# Side-chain swaps in a minibinder against a bacterial MarR-family regulator

The target was a bacterial DNA-binding transcriptional regulator of the MarR family.

Target sequence: MKDSDTSATLTSEELETWAGLATVLEWLPAALDSQLQRDAQLTHFEYGVLYALAHAPNSTLRMSVLSGYANSSLSRLSRAATRLESKGWMRRTPDPTDGRYTLAILTDIGRQKIEYATPGHVQTVRELVLDRLTKPQTRQLREITHRITHAIRSEGSWTAPVPRD

Starting binder sequence: GEEATKRALRGLIRYAQELSRELKRVTSYRRFLELWVAAAYAQRAFTDVVDELDDPSPAVKGLIAEVKEALGEAMGLIMKRLQ

All structures and effects below were computed, and none has been confirmed by experiment.

## Arg44Val/Glu52Tyr

Arg44Val/Glu52Tyr rendered the binder less potent in prediction than the starting design, which remained the incumbent. In helix 2 of the binder, Arg44 had formed a salt bridge with target Glu26, and Glu52 another with target Arg79. The mutant could not be placed reliably on the target, so its contacts were unknown. Losing both charge pairs was a plausible cause, although their effects could not be separated.

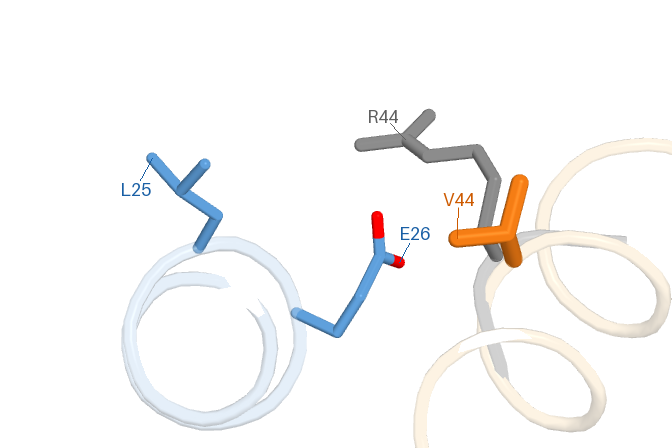
Arg44Val beside target Leu25 and Glu26, with the old side chain in gray, the new one in orange and target residues in blue. Each close-up shows one of several predicted models, with close polar atoms joined by dashes; some don't hold up in repeat predictions, and the text doesn't count them.

## Asp51Gln

The Asp51Gln mutant had a predicted affinity similar to the incumbent's and was not retained. Asp51, in helix 2, had packed against target Arg76 and formed a salt bridge with it. Glutamine kept the packing and made a hydrogen bond instead, suggesting that a neutral polar partner was sufficient.

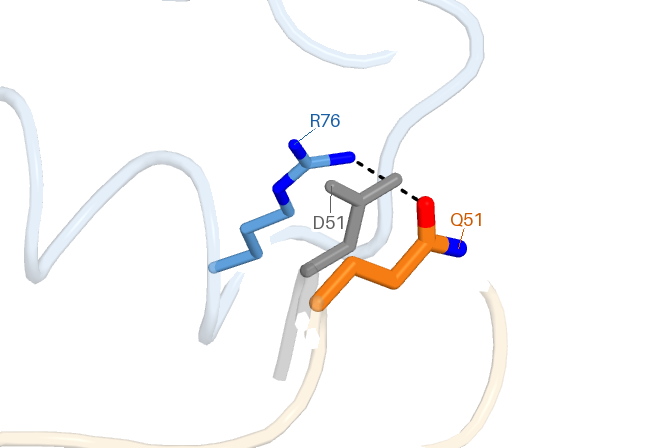
Asp51Gln beside target Arg76.

## Met75Trp

Modelled engagement of the target intensified with Met75Trp, and this mutant became the incumbent. Met75, in helix 3, had rested against target Trp27. Tryptophan preserved that contact and also reached target Thr23, so its broad ring probably buried more of the target's surface.

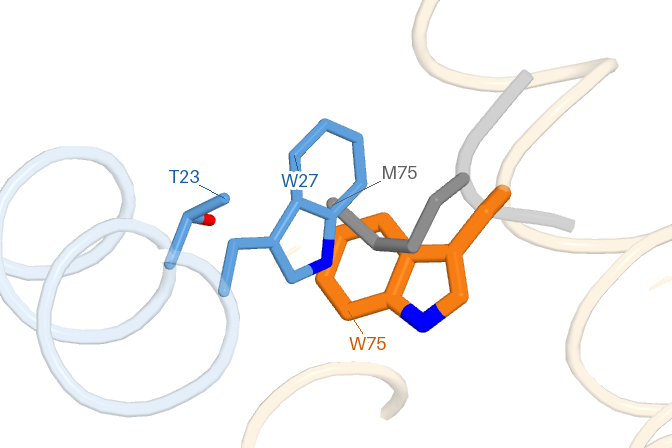
Met75Trp beside target Thr23 and Trp27.

## Glu52Lys

Glu52Lys left the binder neither more nor less potent in prediction, and the incumbent stood. The salt bridge to target Arg79 gave way to a glancing contact. That even a charge reversal was tolerated suggested that this bridge contributed little.

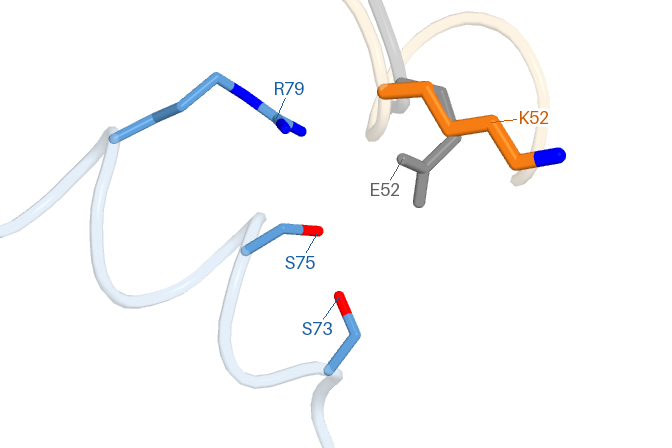
Glu52Lys beside target Ser73, Ser75 and Arg79.

## Glu22Gln/Ala40Pro/Glu73Tyr

The Glu22Gln/Ala40Pro/Glu73Tyr mutant had a higher predicted affinity and replaced the incumbent. Binder positions 22 (helix 1) and 73 (helix 3) made no persistent target contact before or after. Pro40, in helix 2, packed on target Ala22 as alanine had, while binder Val37 lost contact with target Trp18. Proline usually strains a helix, but its compact ring was accommodated here. The contacts did not explain the gain, and no single swap could be credited.

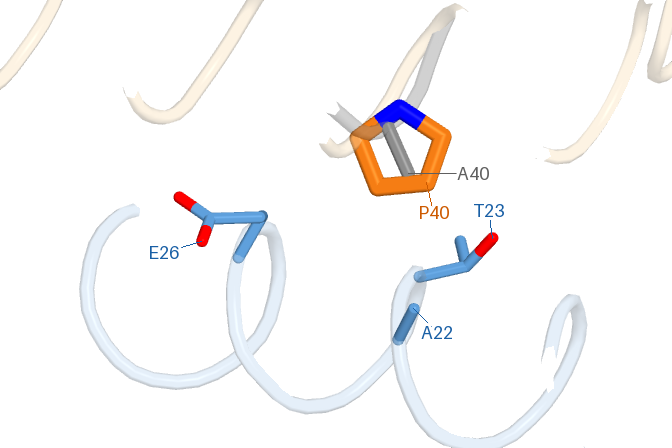
Ala40Pro beside target Ala22, Thr23 and Glu26.

## Leu33Phe/Met79Lys

Computed engagement waned with Leu33Phe/Met79Lys, and the pair was discarded. Phe33, in helix 2, touched target Ser12, Leu15 and Glu16 just as leucine had. In helix 3, Met79 had packed on target Trp27, whereas lysine found no stable partner. Binder Tyr29 also lost its hydrogen bond to target Glu16, and binder Val37 exchanged target Leu15 for Trp18. Either lost nonpolar packing at position 79 or added bulk at position 33 could have been responsible.

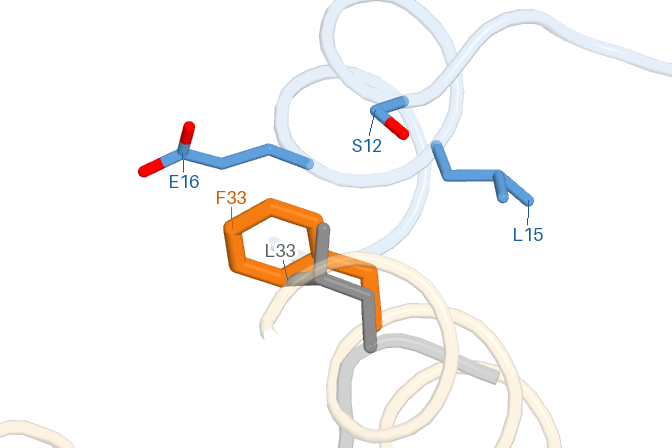
Leu33Phe beside target Ser12, Leu15 and Glu16.

## Tyr29Arg

Tyr29Arg left the predicted potency about the same and was not adopted. At this helix 2 position, a hydrogen bond to target Glu16 became a salt bridge. The two interactions appeared roughly equivalent, perhaps because water weakens charge pairs at the edge of an interface.

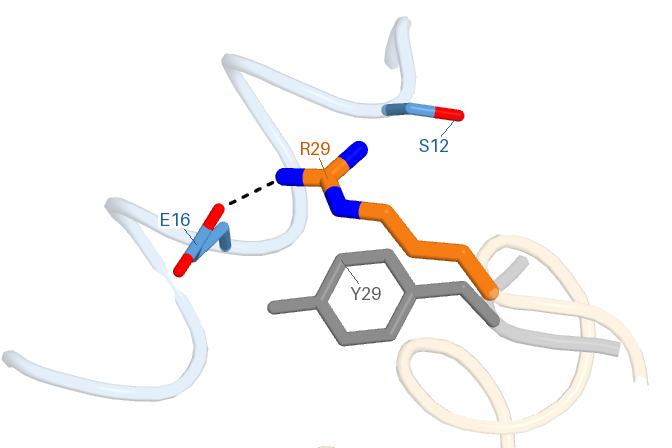
Tyr29Arg beside target Ser12 and Glu16.

## Pro40Asp/Asp51Phe

The Pro40Asp/Asp51Phe mutant had a far lower predicted affinity, and the incumbent was kept. Asp40 retained the contact with target Ala22 and added packing and hydrogen bonds to target Thr23, including its backbone. Phe51 lay against target Arg76 without the salt bridge, and binder Asp54, in a loop, lost contact with target Arg79. The new hydrogen bonds may not have repaid the cost of burying a carboxylate, but the loss of a polar partner for Arg76 could also have mattered.

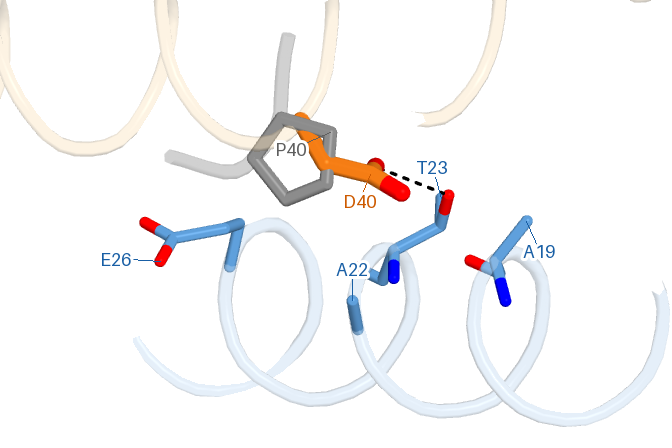
Pro40Asp beside target Ala19, Ala22, Thr23 and Glu26.

## Tyr15Arg/Tyr29Arg

Modelled engagement intensified with Tyr15Arg/Tyr29Arg, and both swaps entered the incumbent. Arg29 again replaced the hydrogen bond to target Glu16 with a salt bridge, and binder Val37 regained target Trp18. Binder position 15, in helix 1, had no lasting target contact as either residue. Because Tyr29Arg alone had made little difference in the same background, the gain appeared to depend on Tyr15Arg, alone or together with Arg29. Its effect was presumably indirect.

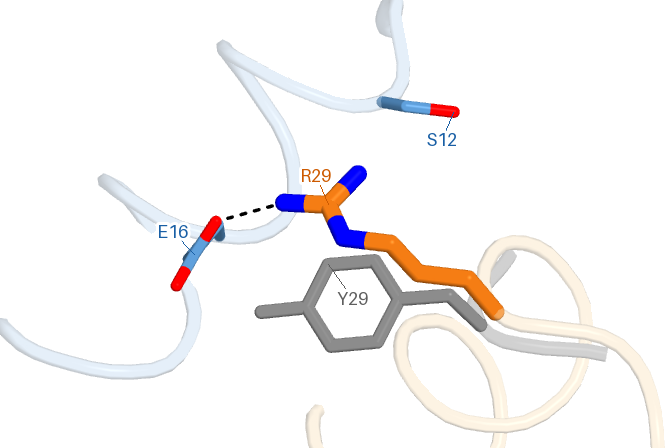
Tyr29Arg beside target Ser12 and Glu16.

## Arg30Val/Arg44His/Glu52Lys

Arg30Val/Arg44His/Glu52Lys rendered the binder far less potent in prediction and was rejected. Arg30, in helix 2, had hydrogen-bonded to target Ser12 and the backbone of target Leu10 while packing on target Leu15. Valine, short and nonpolar, only grazed Ser12 and Leu15. His44 still packed on target Glu26, but with a hydrogen bond in place of the salt bridge.

In this incumbent, Glu52 had hydrogen-bonded to target Ser73 and, through backbone, to target Arg79. Lys52 held neither contact, and binder Asp54 also left Arg79. Since Glu52Lys had been tolerated earlier, the arginine swaps were the likelier causes, although the background had since changed.

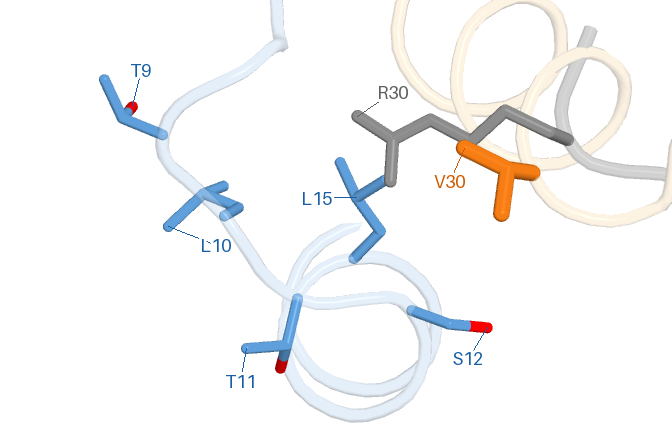
Arg30Val beside target Thr9, Leu10, Thr11, Ser12 and Leu15.

## Pro40Arg

The Pro40Arg mutant had a far lower predicted affinity than the incumbent and was dropped. Arginine kept the packing on target Ala22, hydrogen-bonded to its backbone and formed a salt bridge with target Glu26, which also gained a hydrogen bond from binder Thr47. However, binder Tyr41 lost both its hydrogen bond and its packing with target Trp18, and binder Glu52 lost its bond to target Ser73. The long side chain probably disturbed the seating of helix 2, outweighing its own new contacts.

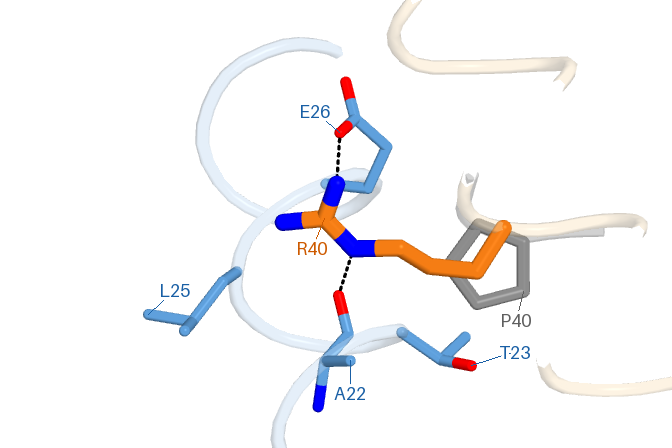
Pro40Arg beside target Ala22, Thr23, Leu25 and Glu26.

## Leu33Asn

Computed engagement waned with Leu33Asn, so leucine stayed. Asparagine still touched target Leu15 and Glu16, and it replaced packing on target Ser12 with hydrogen bonds to that residue's side chain and backbone. Meanwhile, binder Arg30 lost its own bond to Ser12, and the backbone bond between binder Glu52 and target Arg79 disappeared. The amide seemed to compete with Arg30 while offering Leu15 a poorer nonpolar partner.

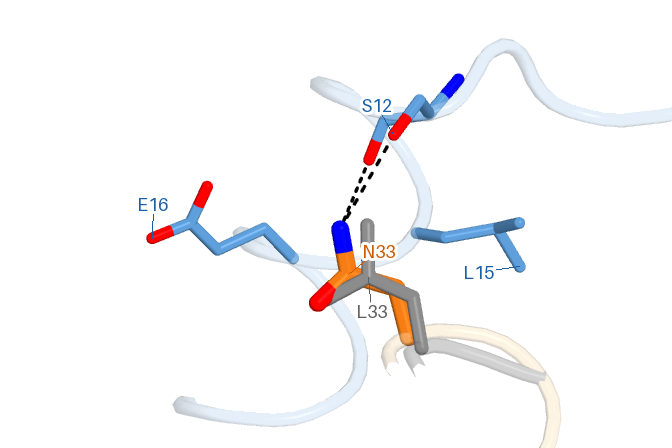
Leu33Asn beside target Ser12, Leu15 and Glu16.

## Arg30Ala/Leu33Asn/Gln43Asn

Arg30Ala/Leu33Asn/Gln43Asn rendered the binder far less potent in prediction and was not carried forward. Ala30 lost the arginine's hydrogen bonds and merely brushed target Ser12. Asn33 again bonded to Ser12 and touched target Glu16, but neither binder position now packed on target Leu15. Asn43, in helix 2, kept glutamine's packing on target Glu26 and added a hydrogen bond. Binder Glu52 gained a salt bridge with target Arg79, while binder Val37 lost target Trp18. The drop exceeded that for Leu33Asn alone, consistent with a role for Arg30, although Gln43Asn could have contributed.

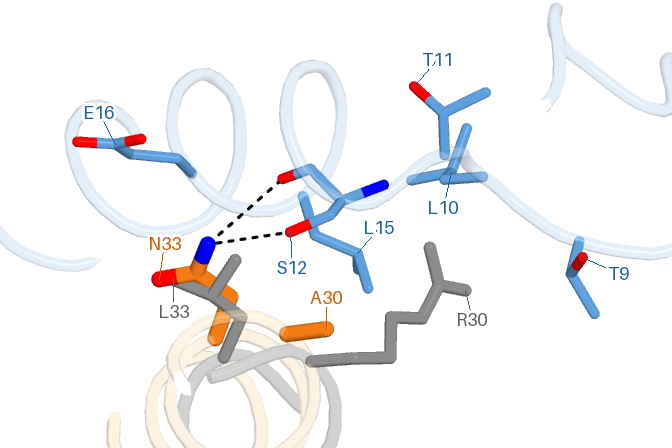
Leu33Asn and Arg30Ala beside target Thr9, Leu10, Thr11, Ser12, Leu15 and Glu16.

## Arg30Val/Arg44Glu/Trp75Gln

The Arg30Val/Arg44Glu/Trp75Gln mutant had a far lower predicted affinity, leaving the incumbent in place. No dependable binding arrangement emerged, so the new contacts could not be assessed. The swaps removed the arginine that had bonded to target Leu10 and Ser12, put a like charge at the position facing target Glu26, and took away the ring that had covered target Thr23 and Trp27. Any of these could have contributed.

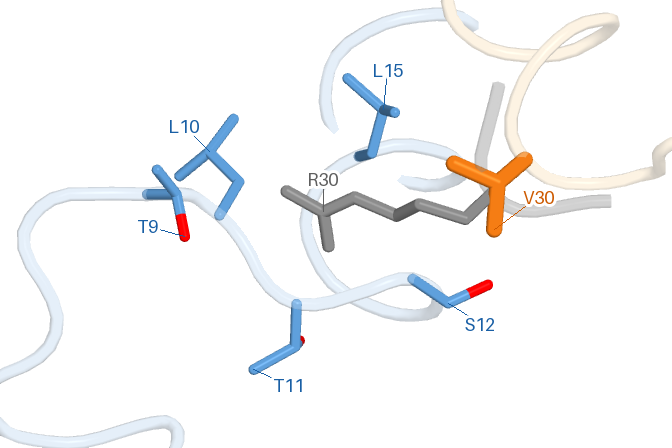
Arg30Val beside target Thr9, Leu10, Thr11, Ser12 and Leu15.

## Pro40Leu

Modelled engagement waned sharply with Pro40Leu, and proline was retained. Leucine extended the packing from target Ala22 to target Ala19 and Thr23. However, binder Val37 lost target Trp18 and Ala19, and binder Tyr41 lost its hydrogen bond to Trp18. Acidic, basic and nonpolar replacements for Pro40 had now all accompanied large losses, suggesting that space was limiting, although aspartate had not been tested alone.

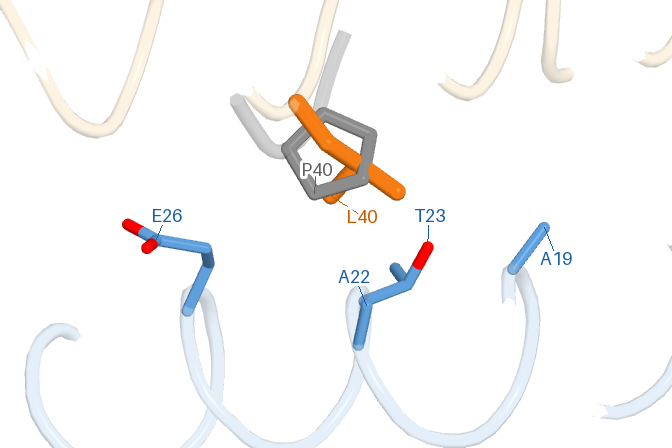
Pro40Leu beside target Ala19, Ala22, Thr23 and Glu26.

## Final design

The best design was Tyr15Arg/Glu22Gln/Tyr29Arg/Ala40Pro/Glu73Tyr/Met75Trp. Its interface was modelled with confidence, and its predicted binding was far stronger than that of the starting design.

Final binder sequence: GEEATKRALRGLIRRAQELSRQLKRVTSRRRFLELWVAAPYAQRAFTDVVDELDDPSPAVKGLIAEVKEALGYAWGLIMKRLQ

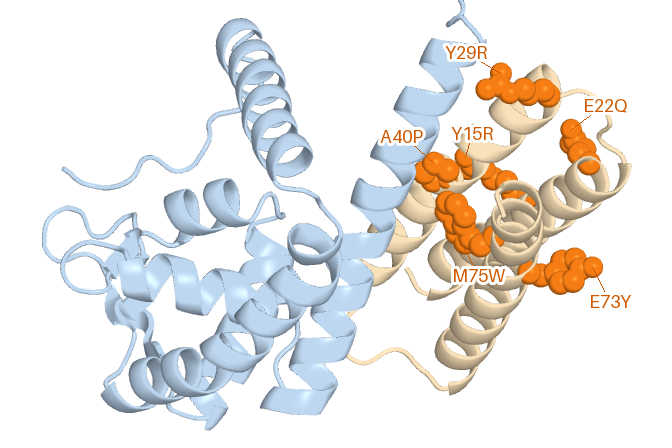
The whole final complex, with the target in pale blue, the binder in pale orange and side chains that differ from the start as orange spheres.

## What the predictions favored

The predictions favored a binder with helix 2 seated closely along the target helix running from Ser12 to Trp27. A compact residue at binder position 40, proline or alanine, suited target Ala22. Around it, binder Trp36 covered target Ala19 and Gly20 and bonded to Thr23, binder Val37 packed on target Leu15, Trp18 and Ala19, and binder Tyr41 bonded to Trp18. These three binder residues were never varied. Nonpolar packing was preferred elsewhere too: leucine at binder position 33 against target Leu15, and tryptophan at 75 against target Thr23 and Trp27, alongside binder Met79.

Arginine appeared to be favored at binder position 30, for target Leu10 and Ser12, and at 44, for target Glu26, although neither was replaced alone. The edges were more permissive, accepting tyrosine or arginine at binder position 29, aspartate or glutamine at 51, and glutamate or lysine at 52.

The predictions argued against bulk or charge at binder position 40, a polar amide at 33, and removal of either Arg30 or Arg44. Added hydrogen bonds or salt bridges did not improve predicted binding when they came at the expense of neighboring contacts.